# A nanobody against a Bacillaceae thioredoxin-type protein

A phenylalanine on one helix was the landmark of this site on a Bacillaceae thiol-disulfide isomerase or thioredoxin. A second helix, rich in glutamates, supplied much of the remaining surface. The binder was a 118-residue nanobody. All structures and binding effects described here were computed, and none was measured.

Target sequence: MIVLFFCLIFVFIQNVKNQTEGDSAEDDTILDSDQAPNFNLTTLNGEEIELKDLQGKGVLVNFWSSWCGPCKNEMPEIQKVYDFYKSQGLEVLAVNYGESKETIQNFLEDHPTLNFTILLEDDQVSEKYMIANLPTTYFINKDGEIVNRYMGELNEEQLHVFVNEILPKE

Starting nanobody: QVQLVEYGGGSVQAGGYLRLSCVASGSTSGIYLEGWYRQAPGKERELVASINKGGLTAYADSVKGRFTISRDNAKNTVYLQMNSLKPEDTAVYYCAALKLGPGITSYWGQGTQVTVSS

In silico complex, binder last:
Amino acid sequence: MIVLFFCLIFVFIQNVKNQTEGDSAEDDTILDSDQAPNFNLTTLNGEEIELKDLQGKGVLVNFWSSWCGPCKNEMPEIQKVYDFYKSQGLEVLAVNYGESKETIQNFLEDHPTLNFTILLEDDQVSEKYMIANLPTTYFINKDGEIVNRYMGELNEEQLHVFVNEILPKE
Amino acid sequence: QVQLVEYGGGSVQAGGYLRLSCVASGSTSGIYLEGWYRQAPGKERELVASINKGGLTAYADSVKGRFTISRDNAKNTVYLQMNSLKPEDTAVYYCAALKLGPGITSYWGQGTQVTVSS
Repeated sequence: MIVLFFCLIFVFIQNVKNQTEGDSAEDDTILDSDQAPNFNLTTLNGEEIELKDLQGKGVLVNFWSSWCGPCKNEMPEIQKVYDFYKSQGLEVLAVNYGESKETIQNFLEDHPTLNFTILLEDDQVSEKYMIANLPTTYFINKDGEIVNRYMGELNEEQLHVFVNEILPKE
Repeated sequence: QVQLVEYGGGSVQAGGYLRLSCVASGSTSGIYLEGWYRQAPGKERELVASINKGGLTAYADSVKGRFTISRDNAKNTVYLQMNSLKPEDTAVYYCAALKLGPGITSYWGQGTQVTVSS
């Protein structure tokens, strides 16, 4: 049981970053295809966002919580990258993992520069995306394909590389 | 391994123009993304323009329509054409490159001062 858990973490760690040719993931339990699982989630303002409606854009899907130190450390970097690339067709969806609307709102009061979309999670989305650790970030291209996934804190340099792989071209 | 050298900084009156150059030397294969950052006194360094390996450009909102990034691969040189300069553009401008290898490595030039007087 513990050994199986370490094997799954090990597989995720090995998939961290060299874009292992897209299908070096021999673990079919992560995703059955390169297509990102669809979801329909609610923003803090009550609006619904459906992932499939964002086809045509590059989409960064970030799973986070307000108590997660590494999540908090990377959010300003994600904001910088969002500000720089949003007019080039980047969308950022920050899916909160398991916290109440009040908890999220209190967090955002202390982080007033964050303005990318914050989504309230249901348990189905984190399960579909095989979320085992926070933060976890998926990079989805204009065709809805997962190009990269990263477990752990991202820095600005990594964000630039991963986002450039998903920006739509004219 | 990669050395970046900026040229073309200087002083100009508002409404003027400057063209910065960034010459890369050394082991330049594997450079994936190149860009210009600037840092004004008392402010954080900010990315103002980028160009990726495929030639896709991006710009900060504050410089769109005024600045143009371009690349001459034969000369290993990236340019920043800066038009309609404003006093707010006064900063040290840095060339930067991201190179892909076993990891992601960033390289920076020494910086060149741009001063725009009113």

Residues are numbered sequentially along each chain, not by an antibody scheme. In the starting model, the nanobody's L47, S50, A58 and A60 surrounded target F84, while its Y32, L100 and I104 met target V161 on the second helix. Each mutant was made from, and compared with, the best design so far, called the template. Substitutions always refer to the nanobody.

## CDR2 beside F84

The prediction for Y59->R was much weaker binding. Y59, in CDR2, had only grazed target F84, yet the arginine mutant could not be placed on the target with confidence. So faint a contact did not explain the loss, although the aromatic ring may have supported the nanobody's own structure.

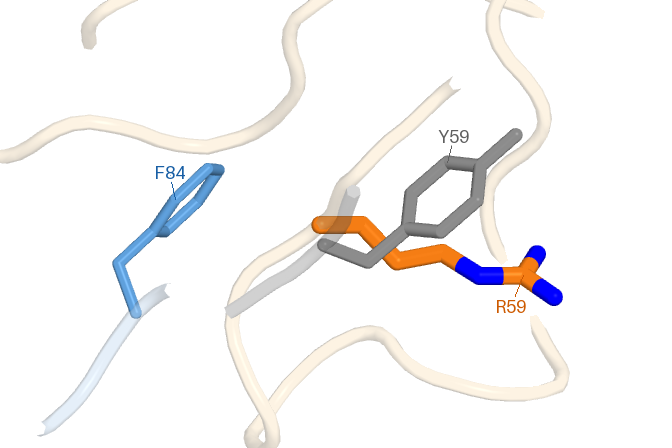
Y59->R laid onto the earlier pose near target F84, with the old side chain in gray, the new one in orange and the target in blue. The close-ups each come from a single predicted structure, whose polar contacts are dashed; only those that persist from model to model count as bonds in the text.

Carrying A58->F/G101->L, the nanobody was predicted to bind far worse than the template. A58, in CDR2, had nestled against target F84, Y85 and Q88, whereas G101, in CDR3, had no stable partner. The mutant gave no reliable pose. A phenyl ring may have been too large for the space a methyl group had filled, but this pair alone could not assign the blame.

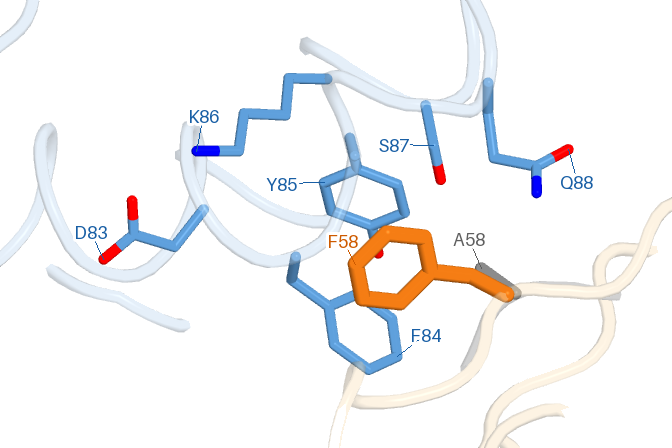
A58->F laid onto the earlier pose, beside target residues D83 through Q88.

## The CDR3 loop

Versus the template, G101->L alone was expected to bind worse. Neither glycine nor leucine made lasting contact with the target, and a new hydrogen bond from nanobody S106 to target E157 did not rescue the mutant. The loop may have needed glycine's backbone freedom here. This loss was milder than that of the double mutant, suggesting that A58->F had added damage of its own.

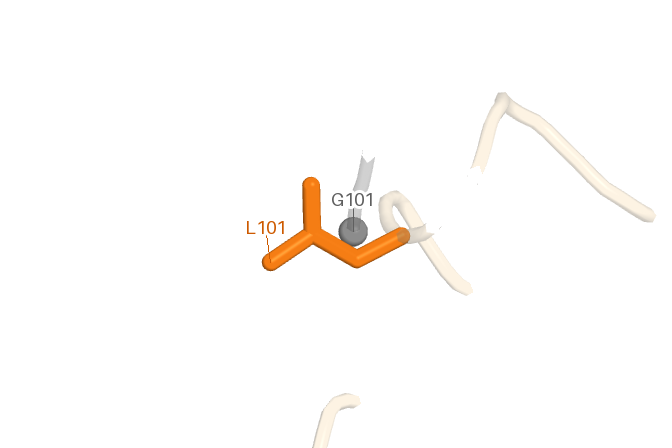
G101->L, with no target residue near enough to be drawn.

For L100->K, the computed result was a steep drop in binding. The CDR3 leucine had rested on target V161, and with lysine the complex became uncertain. A positive charge might seem suited to an acidic helix, but the immediate partner was a nonpolar valine, which probably favored leucine's branched hydrocarbon.

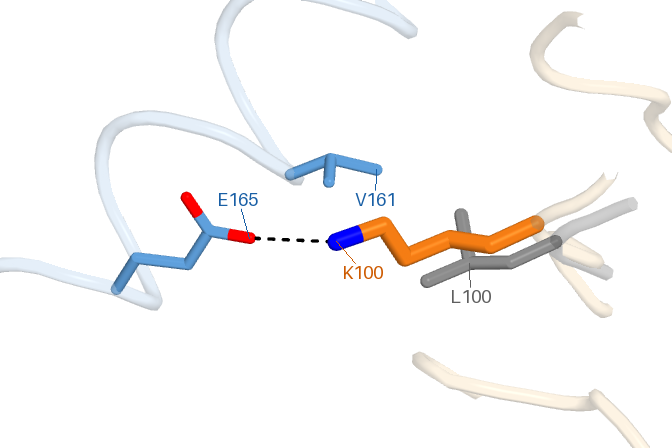
L100->K with target V161 and E165.

With L100->W/P102->K, the nanobody was again predicted to bind far worse than the template. No dependable pose replaced the one in which L100 touched target V161. P102, also in CDR3, had made no persistent contact. Tryptophan may have been too bulky, or replacing proline with lysine may have altered the loop, and the two effects could not be separated.

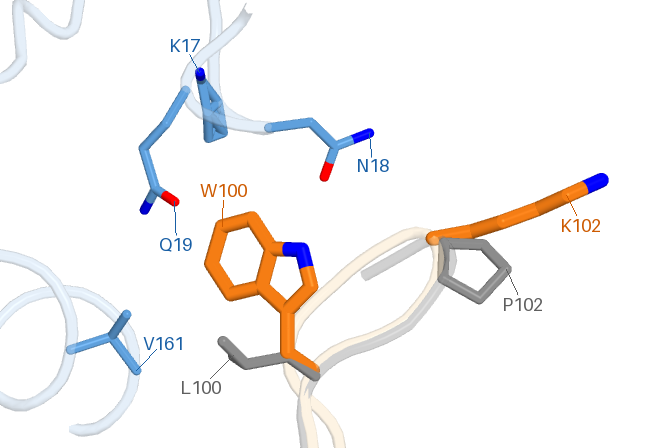
L100->W/P102->K laid onto the earlier pose, with target K17, N18, Q19 and V161.

Relative to the template, T57->N/I104->F was modelled as binding much more weakly. T57, in CDR2, had only brushed target Q88, while I104, in CDR3, had lain against target Q158 and V161. The mutant had no well-defined placement. A rigid ring in isoleucine's place was a plausible cause, though neither substitution was tested alone.

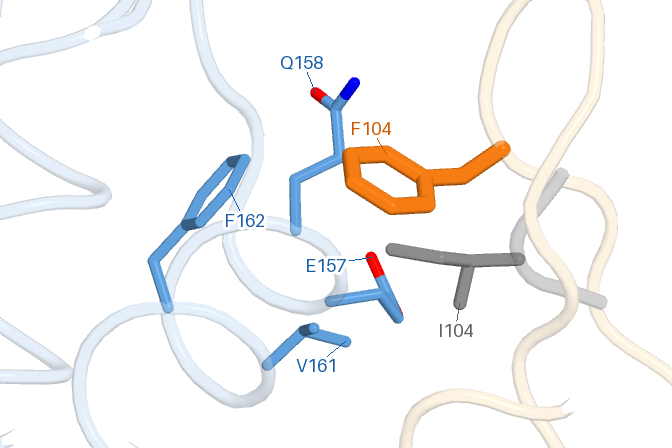
I104->F with target E157, Q158, V161 and F162.

The call for L98->I was stronger predicted binding. Like the leucine, the isoleucine at this CDR3 position leaned on target E157. The differences appeared elsewhere: nanobody framework Y37 gained a hydrogen bond to target E156, and nanobody S106 both touched and hydrogen-bonded to target E157. Moving the side-chain branch nearer the backbone may have seated the neighboring residues better against the acidic end of the helix. This mutant became the template.

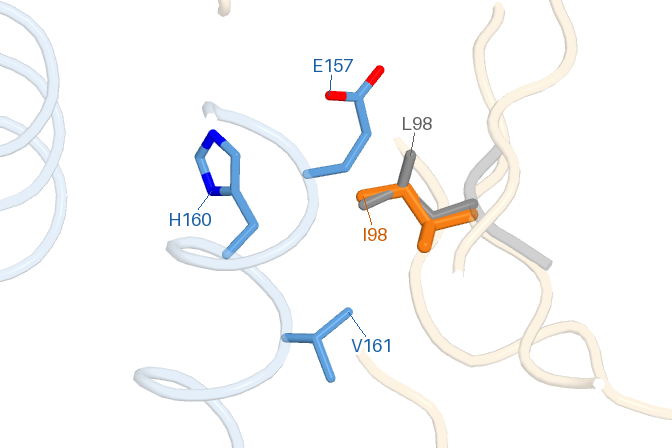
L98->I with target E157, H160 and V161.

## The loops along V161 to E165

Carrying Y32->I, the nanobody was expected to bind far worse than the template. The CDR1 tyrosine had spread across target V161, N164 and E165 and hydrogen-bonded to E165. With isoleucine, no trustworthy pose emerged. The smaller aliphatic side chain offered neither a broad ring nor a hydroxyl, and this partly polar patch probably called for both.

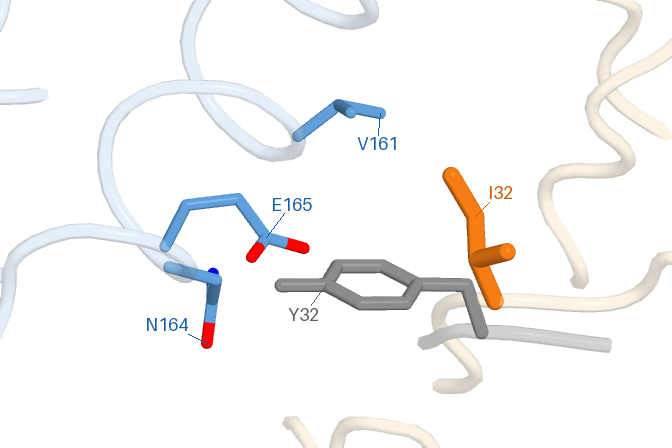
Y32->I with target V161, N164 and E165.

Versus the template, G54->Y/P102->G was predicted to bind better. G54, in CDR2, had no regular partner, but the tyrosine reached target E165 and formed a hydrogen bond, a natural pairing of hydroxyl and carboxylate. Position 102 in CDR3 remained without steady contact. The new bond was the visible gain, although added flexibility from G102 could also have contributed. Both substitutions joined I98 in the template.

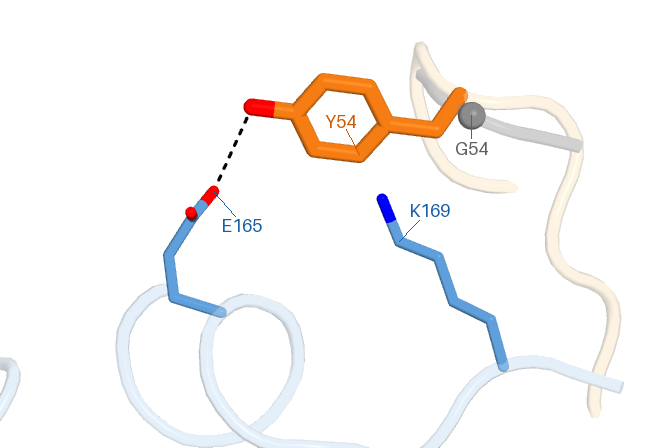
G54->Y with target E165 and K169.

For L100->S, the prediction was a large loss of binding. The leucine had covered target V161, and the serine mutant could not be positioned reliably. Serine was probably too short and polar to do the same job. Together with the lysine and tryptophan mutants, this suggested a need for a medium-sized nonpolar side chain.

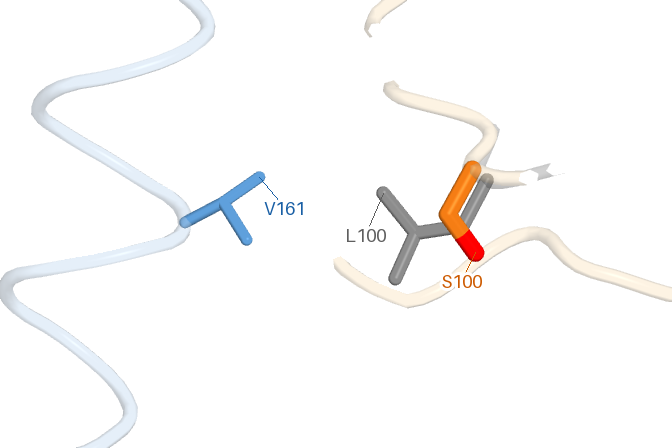
L100->S laid onto the earlier pose, beside target V161.

## CDR2 across both helices

With S50->V, the nanobody was computed to bind far worse than the template. The CDR2 serine had touched target F84, and valine kept that contact while also reaching target Y85. However, nanobody A60 came away from F84, and nanobody Y54 lost its hydrogen bond to target E165. Although valine suited aromatic neighbors chemically, its extra bulk may have levered the surfaces out of register.

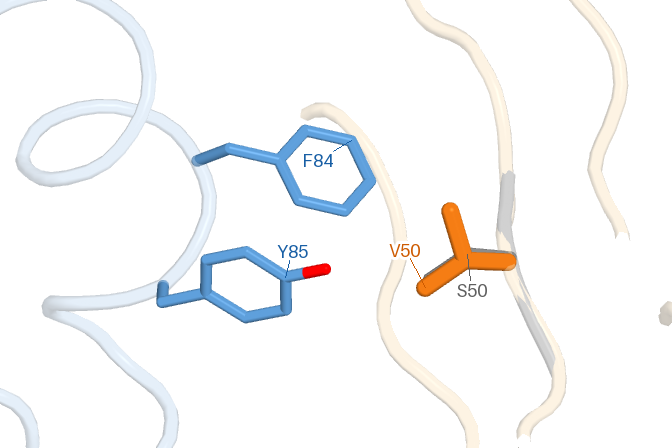
S50->V with target F84 and Y85.

Compared with the template, Y54->K was predicted to bind much less well. The tyrosine's hydrogen bond to target E165 disappeared, and lysine formed no salt bridge in its place, merely skimming the like-charged target K169. Nanobody Y32 also stopped lying against E165. A neutral hydrogen-bond donor appeared to suit this spot between opposite charges better than a cation did.

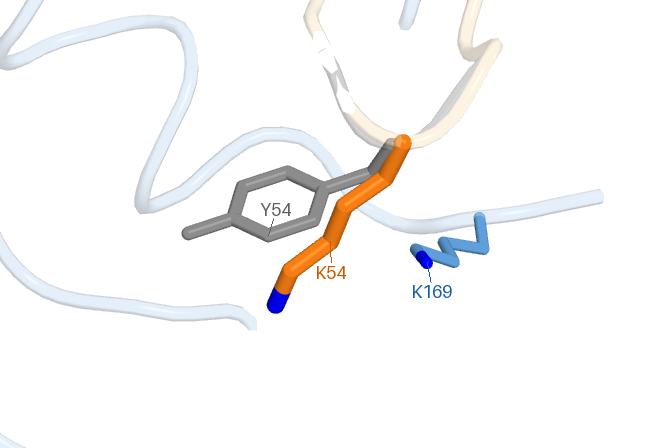
Y54->K near target K169, with the old nanobody laid onto the new pose.

The call for N52->Y/T57->L was sharply reduced predicted binding. In the template's CDR2, N52 hydrogen-bonded to target N164, and T57 by now made a backbone hydrogen bond with target Q88. The mutant's placement was too uncertain to interpret. Replacing a compact amide with a large ring may have disrupted the asparagine pairing, but the leucine could also have been responsible.

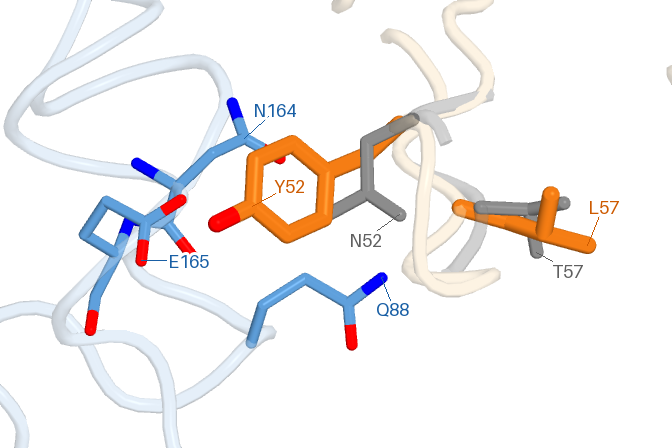
N52->Y/T57->L laid onto the earlier pose, with target Q88, N164 and E165.

Carrying T57->S, the nanobody was expected to bind about as well as the template. The backbone hydrogen bond to target Q88 faded to a glancing contact, and nanobody framework E44 lost its salt bridge to target K80. Meanwhile, nanobody Y54 settled against target E165. These changes may have offset one another, and threonine's methyl group seemed dispensable. The template kept T57.

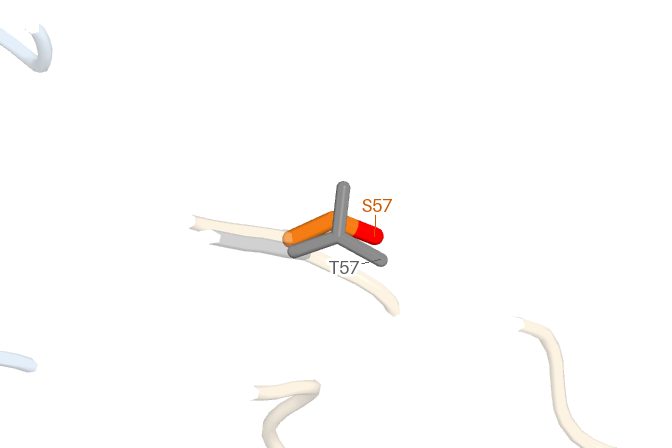
T57->S, with no target residue within drawing range.

## CDR1 and the wider interface

Versus the template, Y32->H/Y59->A was modelled as binding far worse. Y32 had lain across target V161, N164 and E165, with hydrogen bonds to the E165 side chain and the V161 backbone. Histidine kept only the packing on V161. In CDR2, a faint contact between Y59 and target F84 gave way to a backbone hydrogen bond between A59 and target Q88.

The pose shifted as well. Nanobody L33 moved onto target V161 and N164, and nanobody L47 onto target H160. Nanobody S50 left target F84, and nanobody Y37 and Y54 lost their bonds to target E156 and E165. Histidine may have been too short to anchor the helix, though the loss of the Y59 ring could also have mattered.

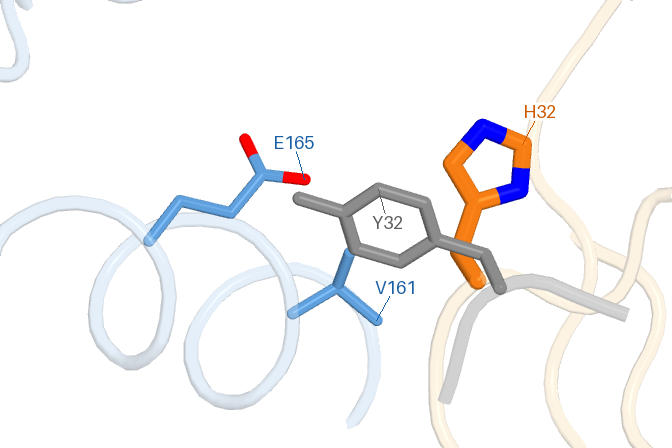
Y32->H with target V161 and E165, the old nanobody laid onto the new pose.

For Y32->F/I98->V, predicted binding fell far below that of the template. Phenylalanine preserved the packing on target V161, N164 and E165, but without a hydroxyl it made none of tyrosine's hydrogen bonds. The shorter V98 left target E157 and only just reached target V161. Nanobody N52 gained packing against target N164, while the links from nanobody Y37, E44 and Y54 to target E156, K80 and E165, respectively, were lost. The result suggested that the hydroxyl at 32, the reach of isoleucine at 98, or both helped hold the interface together.

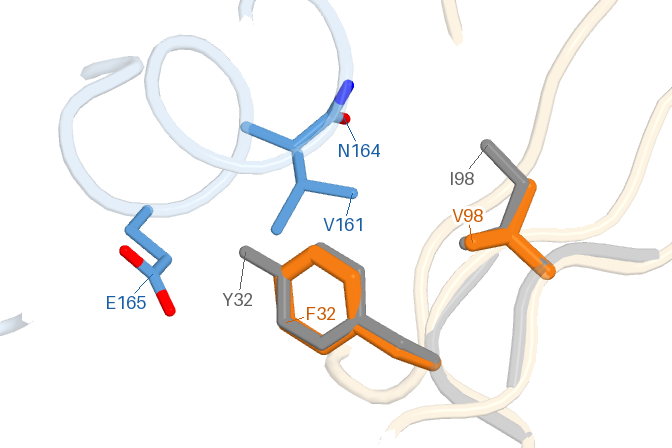
Y32->F/I98->V with target V161, N164 and E165, the old nanobody laid onto the new pose.

## What the target favors

The best design carried G54->Y/L98->I/P102->G. Its interface was modelled with confidence, and it was predicted to bind far better than the starting nanobody.

Final nanobody: QVQLVEYGGGSVQAGGYLRLSCVASGSTSGIYLEGWYRQAPGKERELVASINKYGLTAYADSVKGRFTISRDNAKNTVYLQMNSLKPEDTAVYYCAAIKLGGGITSYWGQGTQVTVSS

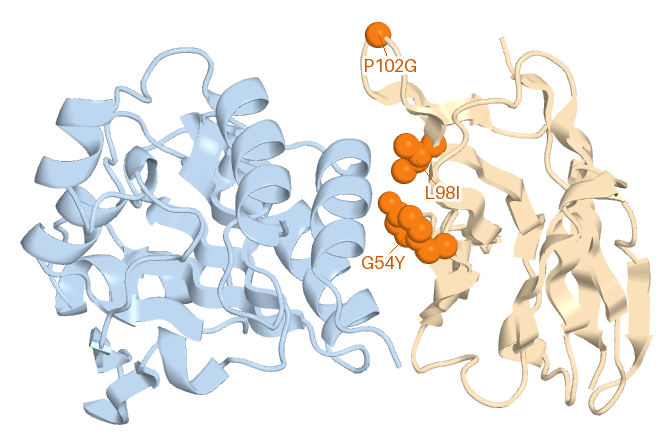
The final complex, with the target in pale blue, the nanobody in pale orange and the side chains that differ from the start as orange spheres.

The predictions favored a close fit around target F84, made by nanobody L47 and the small S50, A58 and A60. Over target V161, they favored aliphatic residues of moderate size, L100 and I104, with I98 alongside on target E157. The helix's polar groups were met by neutral partners on the nanobody: Y32 and Y54 for target E165, N52 for N164, Y37 for E156 and S106 for E157. Nanobody position 57 accepted either threonine or serine.

The predictions argued against extra bulk beside target F84, lysine at nanobody positions 54 or 100, a small polar residue at 100, and leucine in place of G101. Every mutant that replaced Y32 or Y59 also fared poorly, although several carried a second substitution. Overall, the models favored snug nonpolar packing at target F84 and V161, with hydroxyl groups placed to meet the surrounding glutamates.